Scientist: The target is the glutamine ABC transporter ATP-binding protein from bacteria, and we start from a two-helix minibinder.
Target sequence: MRAGVRRIGMVFQGFNLFPHRTVLDNVMLAPLYHKLLDRAAAREQALWLLDRVGLLAHAEKYPYQLSGGQQQRVAIARALALKPDIMLFDEPTSALDPELVGEVLKVIQSLAREGMTMIIVTHEMDFALSISDRVVMNGKRRRAERYAAAAHSQRCRRSVPHPHS
Starting binder: SPEAPIPETPKEIKAFLRDNEGDMIAEQRDLARLAAKGLSPEEARELEREEIRNLKRRLERIYEILDELAQ

Computed backbone of the complex, before any changes:
């Protein structure tokens, strides 16, 4: 990696894990590809990151053996492996069953408390506001206001933040 | 040379992503090829194309959001 280059880590709504690679391999791939770490160091870092997101015991599993919340936490660990200066989260919990959302938000909150610079696009507005002094974010997206109106229409017909999602 | 400042504003982050998009696509292509080891040549090509299409789509969405944040 060249000196002076800044990195942005990105975590998307889809997990984007390679299904034929173990959890550990997924977290090791980019550091090895960029020749930032030798294999032993990349493995040590990947295990440390997986422990950080609560998935050390799952290192030898494949993505299909994990819940969506676990897969997203692996995706976060993978993004951290290049030691990004900024993390960008694009609707990181929107595809998750509600019971799994908290696990992912706790990991993101932990990163924010450590001083990670973040941009978070999310409909979890209470969460976004709880960490706003540590991130670059729009707590009220223009789309969020329009989306809330459509989401109300969708719960009756379509909605997200109230009876129709 | 002095290190480039960390991009912090939406405008700076968009500029950084746009400047690095080609490298990001090339990286995703190479990682997809590594992950496709053991797949047929056709399956590997399809995986690579899908990963690149997905990355491009996601970047365009992020650019729109960053534009809205920057006003």
């Amino acid at each position: 990696m060249r000196a002076g280059v800044r990195r942005i880590g990105m975590v998307f709504q889809g997990f984007n894990l390679f299904p034929h690679r173990t959890v550990l391999d997924n977290v090791m791939l980019a550091p090895l590809y960029h020749k930032l770490l030798d294999r032993a160091a990349a493995r040590e870092q990947a295990l440390w990151l997986l422990d950080r997101v609560g998935l050390l015991a799952h290192a030898e599993k494949y993505p299909y053996q994990l819940s969506g919340g676990q897969q997203q936490r692996v995706a976060i660990a993978r993004a951290l492996a290049l030691k990004p200066d900024i993390m960008l989260f694009d609707e990181p919990t929107s595809a998750l069953d509600p019971e799994l959302v908290g696990e992912v938000l706790k990991v993101i909150q932990s990163l924010a408390r450590e001083g990670m610079t973040m941009i978070i696009v999310t409909h979890e507005m209470d969460f976004a506001l709880s960490i706003s002094d540590r991130v670059v974010m729009n707590g009220k997206r223009r789309r969020a206001e329009r989306y809330a109106a459509a989401a109300h229409s969708q719960r009756c017909r379509r909605s997200v933040p109230h009876p129709h999602s | 040379s002095p290190e480039a400042p960390i991009p912090e504003t939406p405008k700076e982050i968009k500029a950084f992503l746009r400047d690095n998009e080609g490298d990001m696509i090339a990286e995703q292509r190479d990682l997809a090829r590594l992950a496709a080891k053991g797949l047929s040549p056709e399956e590997a090509r399809e995986l690579e194309r899908e990963e690149i299409r997905n990355l491009k789509r996601r970047l365009e969405r992020i650019y729109e959001i960053l534009d809205e944040l920057a006003q």
All structures here are computed, and each change in binding reflects how a structure prediction model scores that variant's interface, not a measurement. The first candidate carries p.Leu31Met, in the binder's first helix, and p.Gln71Glu, at its C-terminal end. How does it compare with the starting design?

Colleague: It is predicted to bind about equally well, so the starting design stays the current lead. Leu31 of the binder sits against target residues Phe18, Leu29 and Tyr33. Met31 keeps Leu29 and Tyr33, and swaps Phe18 for Ala30. Residue 71 has no steady target contact with either side chain. One flexible, greasy side chain replacing another probably explains the small effect at 31, although the whole pose also shifts a little.

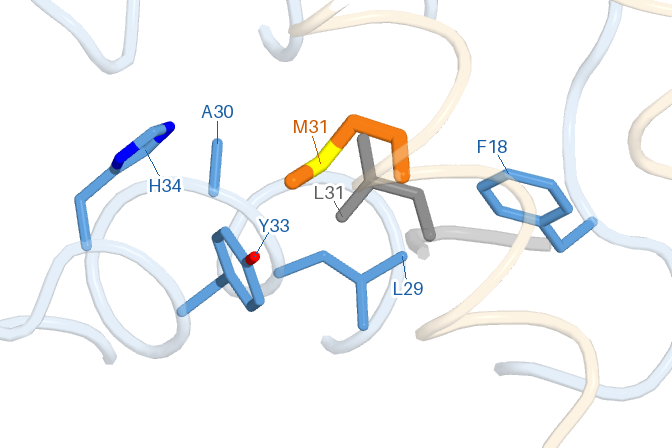
Close-up of p.Leu31Met, with the old side chain in gray, the new one in orange, and target residues including Phe18, Leu29 and Tyr33 in blue. Throughout, dashed lines are the polar contacts of just the one model drawn; the text counts only contacts that most of the models share.

Scientist: Next come p.Glu3Gln, in the N-terminal loop, and p.Glu27Asp, in helix 1. Does either acid matter?

Colleague: The pair is expected to make almost no difference, and the lead is unchanged. Glu3 forms a salt bridge with the target's Arg6; Gln3 has no charge to offer and only comes near the target's Asp85. Glu27 lies against Tyr33 and His34 of the target and hydrogen-bonds to His34, while the shorter Asp27 just grazes His34. So both positions lose contacts at no predicted cost. In the shifted pose, binder Glu8 picks up a salt bridge with the target's Arg134, which may make up for some of the loss.

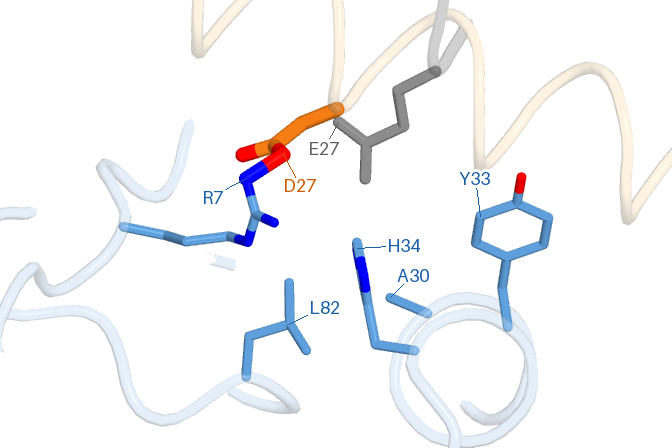
Close-up of p.Glu27Asp, with target residues including Tyr33 and His34.

Scientist: What about p.Ile13Lys together with p.Leu31Arg, two positive charges placed along helix 1?

Colleague: This candidate is predicted to bind worse, and it is set aside. Ile13 rests on the target's Ile86 and Ile119. Lys13 still reaches Ile119, adds Val135 and hydrogen-bonds to the backbone of Val136. Arg31 gives up Leu31's contacts with Phe18, Leu29 and Tyr33 and ends up beside the target's Arg78. Two like charges side by side are a likely penalty, but the mutations come together, so the blame can't be divided between them.

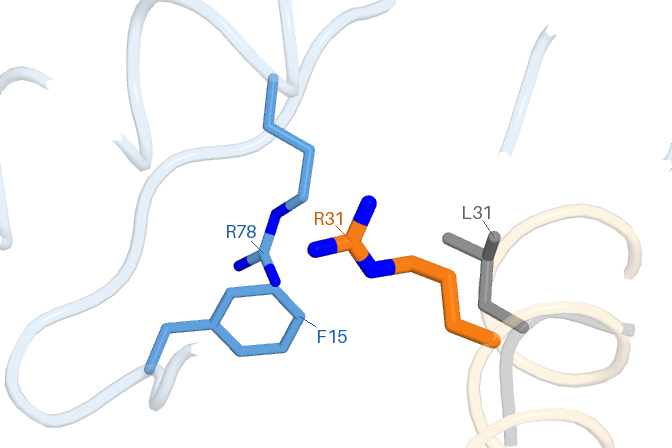
Close-up of p.Leu31Arg, with the old binder laid onto the new pose, and target residues Phe15 and Arg78.

Scientist: Now a single mutation, p.Ala4Gly, in the loop ahead of helix 1. What does removing one methyl group do?

Colleague: It is predicted to improve binding, and p.Ala4Gly becomes part of the current lead. Ala4 makes a hydrogen bond to the target's Arg6 through its backbone; with Gly4, the backbone bond goes to Arg7 instead. Binder Glu3 now also lies against Arg7, while Ile6 and Phe16 of the binder let go of Arg6. Glycine is the most flexible residue, so the loop may simply settle better there, though the contacts alone don't prove it.

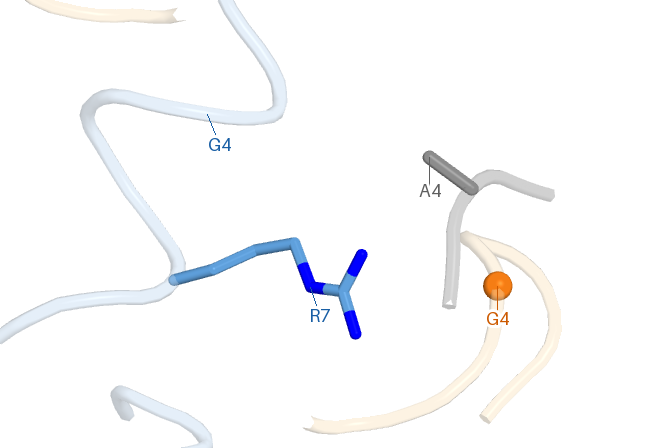
Close-up of p.Ala4Gly, with target residues Gly4 and Arg7.

Scientist: On that lead, p.Ile62Lys puts a charge in the middle of helix 2. The target's Asp90 is nearby, so could a lysine find a partner?

Colleague: No such partnership appears, and the candidate is predicted to bind far more weakly. The lead stays as it is. Ile62 sits among the target's Phe12, Leu88 and Asp90. Lys62 still touches Leu88 and Asp90 but loses Phe12, and no salt bridge forms. Elsewhere, binder Asp23 loses its salt bridge with the target's Arg2. The likeliest reason is that a charged side chain is costly beside Phe12 and Leu88, which favor a greasy one.

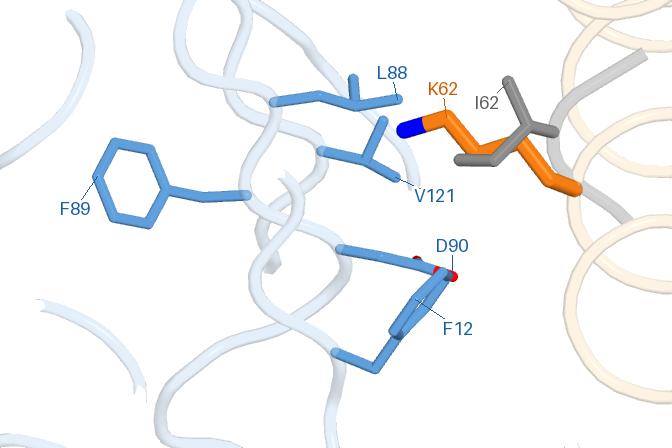
Close-up of p.Ile62Lys, with target residues including Phe12, Leu88 and Asp90.

Scientist: Further along helix 2, p.Leu69Met keeps the side chain hydrophobic. Is that as mild as the methionine at 31?

Colleague: It isn't: this mutation is predicted to impair binding, and Leu69 stays. Leu69 nestles against the target's Val136 and Ala149, whereas Met69 makes only faint contact with Val136 and Met137. The pose shifts as well, and the backbone hydrogen bond from Gly4 to the target's Arg7 disappears. It seems that the shape of the side chain counts here, not just its greasiness.

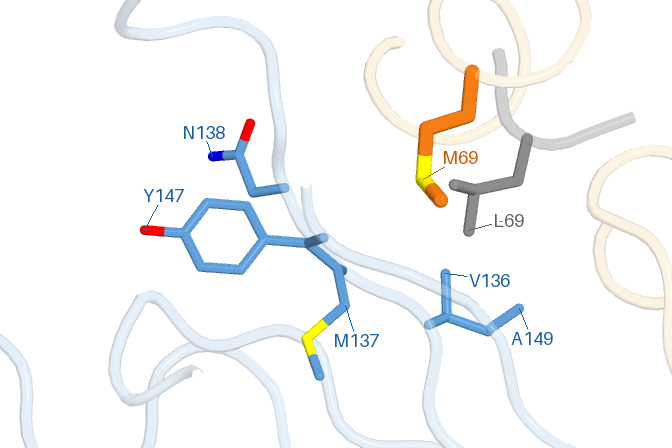
Close-up of p.Leu69Met, with target residues including Val136, Met137 and Ala149.

Scientist: Back to position 27, this time with p.Glu27Gln alone. What does losing the charge do?

Colleague: Very little; predicted binding is about level with the current lead, which doesn't change. Glu27 touches Tyr33 and His34 of the target and hydrogen-bonds to His34. Gln27 drops both and instead hydrogen-bonds to the backbone of the target's Ile8. One polar contact replaces another, which probably leaves the balance even.

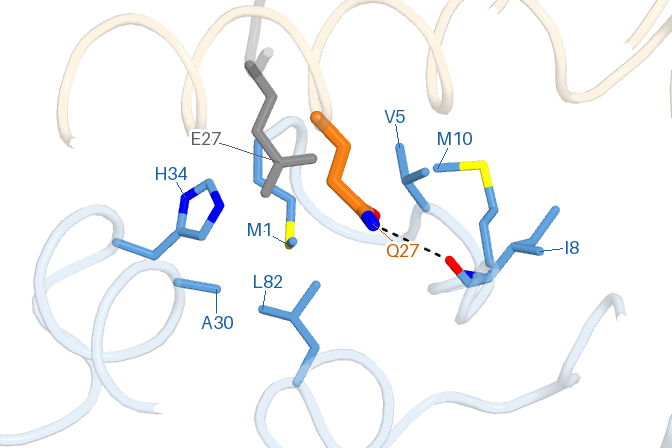
Close-up of p.Glu27Gln, with target residues including Ile8, Ala30 and His34.

Scientist: The following candidate brings in two aromatics: p.Asp30Phe in helix 1 and p.Arg58Tyr in helix 2. How does it fare?

Colleague: It is predicted to bind much worse, and neither mutation is kept. Asp30 both touches the target's Tyr33 and hydrogen-bonds to it; Phe30 keeps the touch but cannot make the bond. Arg58 lies along the target's Phe12 and hydrogen-bonds to Asn16, and Tyr58 retains only Phe12. Each position trades a polar interaction for an aromatic ring, a plausible cause of the loss, but this candidate can't say which one matters more.

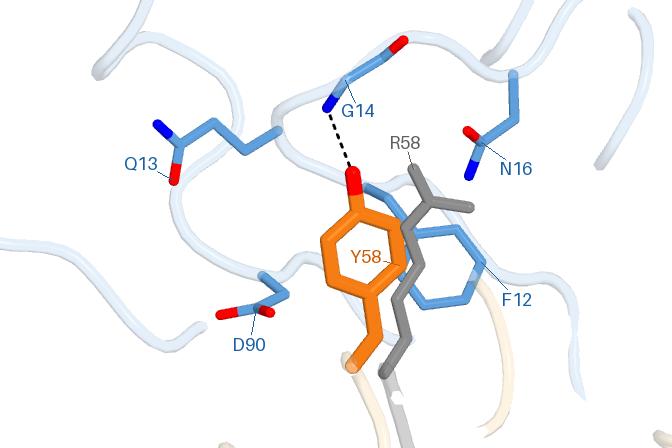
Close-up of p.Arg58Tyr, with target residues including Phe12, Asn16 and Asp90.

Scientist: Then p.Asp30Tyr on its own should help separate them. Tyrosine has a hydroxyl, so does it rescue position 30?

Colleague: It doesn't. This single mutation is also expected to hurt binding badly, so Asp30 remains in the lead. Tyr30 leans on the target's Tyr33 but makes no hydrogen bond to it. A few greasy contacts appear elsewhere, such as binder Leu55 with the target's Phe12, and they don't compensate. An aromatic at 30 is therefore enough to cause a large predicted loss, which still leaves the share of p.Arg58Tyr in the previous candidate unknown.

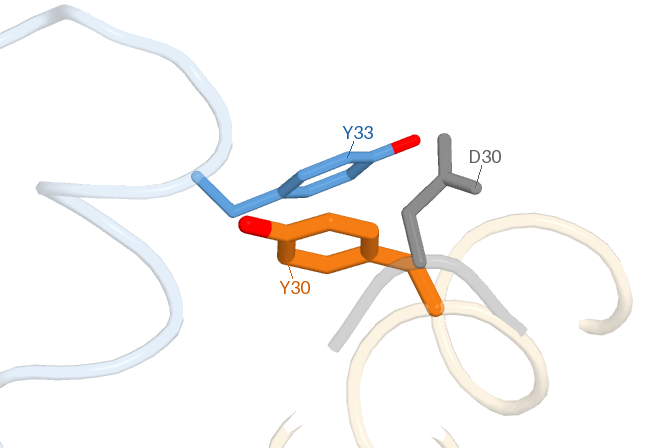
Close-up of p.Asp30Tyr, with target residue Tyr33.

Scientist: Position 3 again: p.Glu3Arg reverses the charge, and p.Gln71Met changes the C-terminal end. What is the effect?

Colleague: There's next to none in the predictions, and the lead stands. In the current lead, Glu3 has a salt bridge with the target's Arg7 and also touches Ala3 of the target; Arg3 finds no steady partner. Gln71 hydrogen-bonds to the target's Lys140, and Met71 contacts nothing steadily. Why losing these costs so little isn't clear from the contacts, but the two chain ends look tolerant.

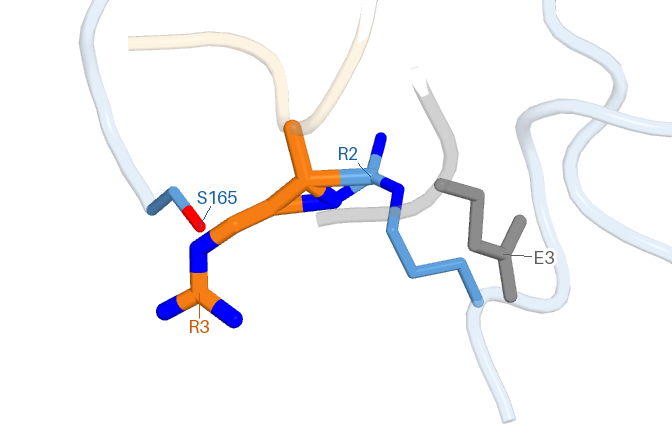
Close-up of p.Glu3Arg, with the old binder laid onto the new pose, and target residues Arg2 and Ser165.

Scientist: Here are p.Glu3Gly, in the same loop, and p.Glu51Arg, in helix 2 near the target's Phe18. Do they change anything?

Colleague: Together they are predicted to bind more tightly, and both join the current lead. Gly3 gives up the salt bridge with Arg7 and comes only close to the target's Arg6. Glu51 touches Phe18 alone; Arg51 keeps Phe18, adds Asn16 and hydrogen-bonds to the backbone of Asn16. It also sits near the target's Arg78, a like charge that evidently doesn't cancel the gain. The new contacts point to Arg51 as the likelier contributor, but neither mutation is tested alone.

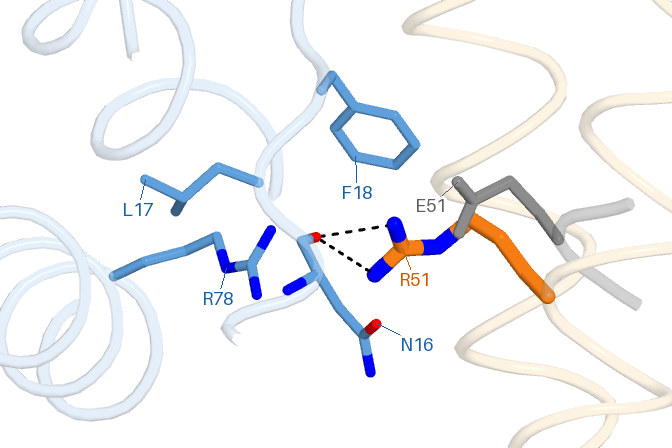
Close-up of p.Glu51Arg, with target residues Asn16, Leu17, Phe18 and Arg78.

Scientist: With that lead, p.Ala32Ile in helix 1 and p.Asn54Val in helix 2 both add greasy bulk. What comes of it?

Colleague: The candidate is predicted to bind worse, and the lead holds. Ile32 does gain the target's Phe18, which Ala32 only skims. Val54 makes no steady contact, where Asn54 at least lies close to the target's Asn16. Meanwhile Arg51 lets go of Phe18, and binder Phe16 loses Ile119. Extra bulk may be disturbing neighbors that already fit, though the two changes can't be told apart.

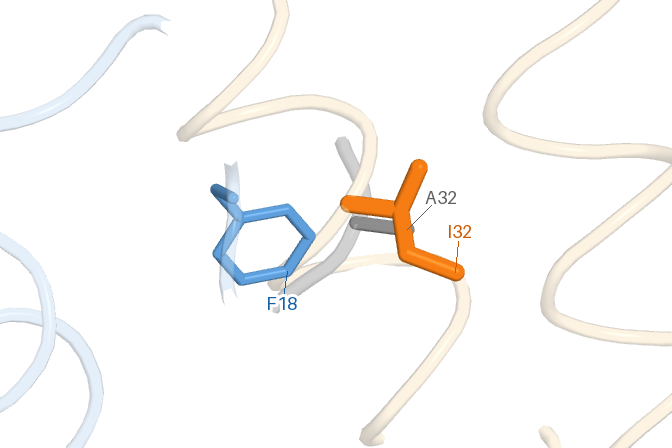
Close-up of p.Ala32Ile, with target residue Phe18.

Scientist: Both of the next mutations are in helix 1: p.Met24Ile and p.Ala35His. Does the histidine find something to hold?

Colleague: It finds a surface but not a benefit, since the pair is predicted to impair binding severely. The lead is unchanged. Ile24 touches the same target residues as Met24, Ile8 and Met10. Ala35 lies on the target's Phe18 while its backbone hydrogen-bonds to His20 and Arg21; His35 covers Phe18 and Pro19, but those backbone bonds are gone. Binder Leu31 and Leu34 also lose the target's Leu29. The larger side chain at 35 probably crowds a tight spot, yet a part for Ile24 can't be excluded.

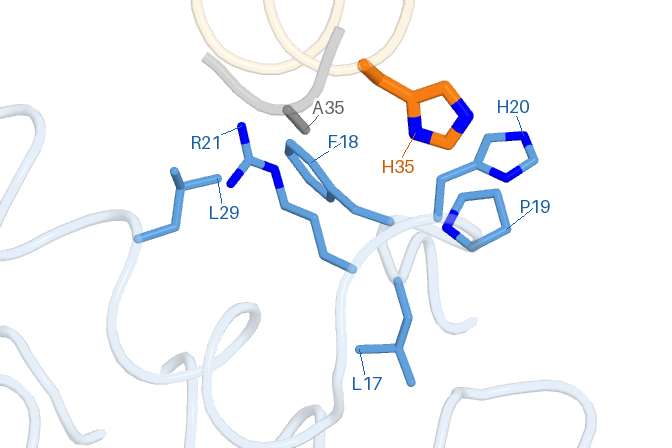
Close-up of p.Ala35His, with target residues including Phe18, Pro19, His20 and Arg21.

Scientist: Position 30 returns with p.Asp30Ser, small and polar this time, alongside p.Ala36Glu. Is polarity enough?

Colleague: Apparently not: the candidate is predicted to bind more weakly, and Asp30 stays in the lead. In this lead Asp30 has a salt bridge with the target's Arg2 as well as its contact and hydrogen bond with Tyr33. Ser30 preserves both interactions with Tyr33 but, being uncharged, loses the salt bridge. Glu36 has no steady contact, and Ala36 only brushes His20. The missing charge is a reasonable explanation, with the caveat that p.Ala36Glu comes along.

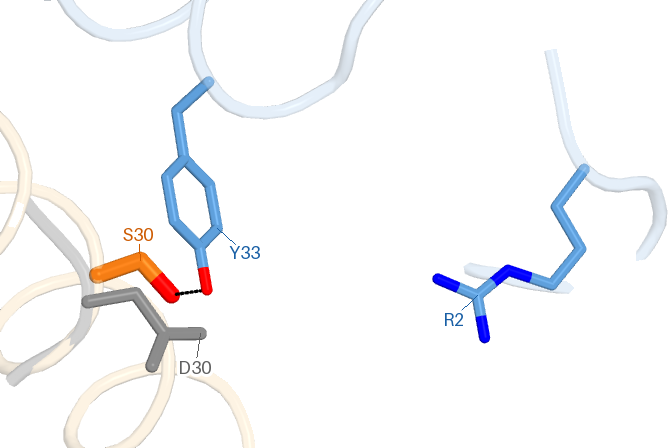
Close-up of p.Asp30Ser, with target residues Arg2 and Tyr33.

Scientist: Now p.Ile6Val trims a loop residue, and p.Arg61Glu flips a charge in helix 2. Are these small changes?

Colleague: Not negligible ones, as they are predicted to bind worse together, and neither is carried forward. Ile6 rests on the target's Thr117, and the smaller Val6 hardly reaches it. Residue 61 has no steady contact before or after. The lost contact at 6 is the visible difference, but the pose shifts too, so the charge reversal may also contribute.

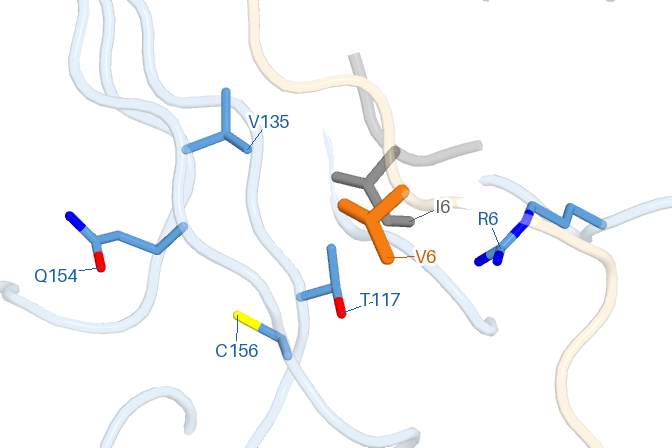
Close-up of p.Ile6Val, with target residues including Arg6, Thr117 and Val135.

Scientist: p.Glu27Gln comes back, now paired with p.Asn54His in helix 2. Does the combination behave differently?

Colleague: Yes, it is predicted to improve binding, and both mutations enter the current lead. Gln27 again exchanges the target's His34 for a hydrogen bond to the backbone of Ile8. Asn54 is merely close to the target's Asn16, whereas His54 lies against Phe12 and Asn16 and hydrogen-bonds to Asn16. Since p.Glu27Gln alone is neutral on an earlier lead, His54 is the likelier source of the gain, though it isn't isolated. Binder Arg58 and Glu68 also gain salt bridges, with the target's Glu91 and Arg141.

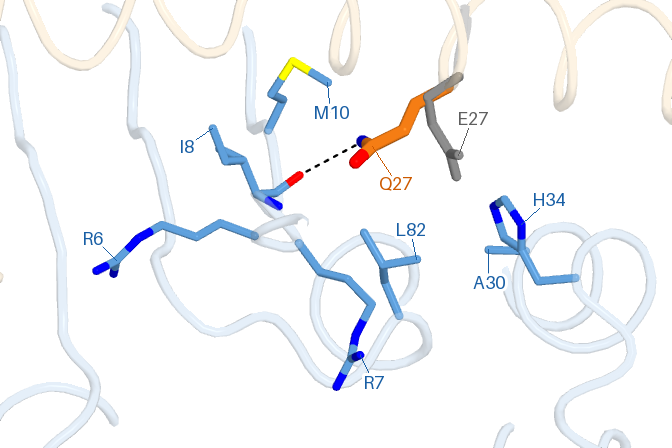
Close-up of p.Glu27Gln, with target residues including Ile8, Ala30 and His34.

Scientist: And p.Met24Tyr with p.Ile65Met, one in each helix?

Colleague: That pair is predicted to bind far worse, so the lead keeps Met24 and Ile65. The direct contacts don't explain it: Tyr24 still meets the target's Ile8 and Met10, and Met65 still meets Val121 and Tyr147. The damage shows in neighbors, where binder Asn20 loses Ile8, Gln28 loses Met10 and Arg58 loses Asp90. The bulk of tyrosine may push them away, but that is a guess.

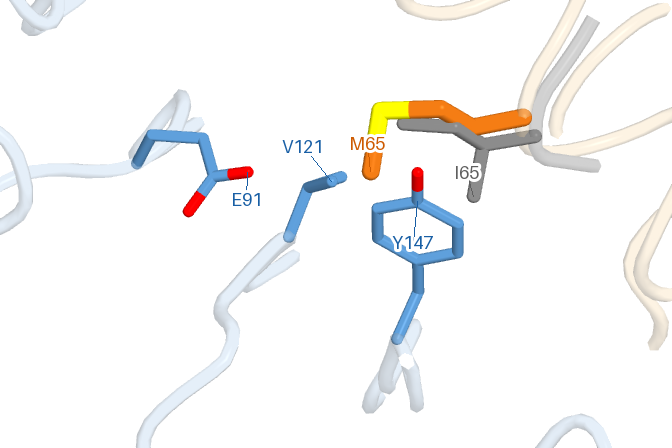
Close-up of p.Ile65Met, with target residues Glu91, Val121 and Tyr147.

Scientist: Which design is the best overall, then?

Colleague: The current lead, with p.Glu3Gly, p.Ala4Gly, p.Glu27Gln, p.Glu51Arg and p.Asn54His. It is predicted to bind far better than the starting design; whether it really binds is unknown.
Final binder: SPGGPIPETPKEIKAFLRDNEGDMIAQQRDLARLAAKGLSPEEARELERERIRHLKRRLERIYEILDELAQ

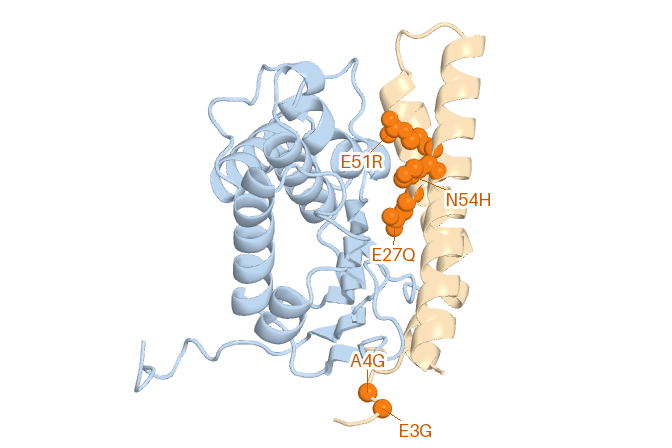
The whole final complex, with the target in pale blue, the binder in pale orange, and the side chains that differ from the start as orange spheres.

Scientist: What does this target want from a binder?

Colleague: The predictions favor a greasy core with polar contacts around it. In helix 2, Ile62 and Leu69 should stay as they are: lysine at 62 and even methionine at 69 are predicted to hurt. In helix 1, position 31 accepts leucine or methionine, while arginine, tested alongside Lys13, goes with a loss near the target's Arg78. Met24 is best left alone, although both of its replacements are tested with a partner.

Position 30 wants aspartate, which can serve both Tyr33 and Arg2 of the target. Tyrosine alone is strongly disfavored, and phenylalanine and serine also do worse in pairs. Position 35 probably needs to stay small. On helix 2, a long positive side chain at 51 and a histidine at 54 seem to suit the polar and aromatic surface around Phe12, Asn16 and Phe18, each with the doubt that comes from a paired test.

The loop at 3 and 4 favors glycine, clearly at 4 and less certainly at 3, where a salt bridge seems dispensable. Position 27 tolerates several polar side chains. What to avoid is a charge against the greasy patch, an aromatic at 30, and extra bulk where helix 1 already fits closely.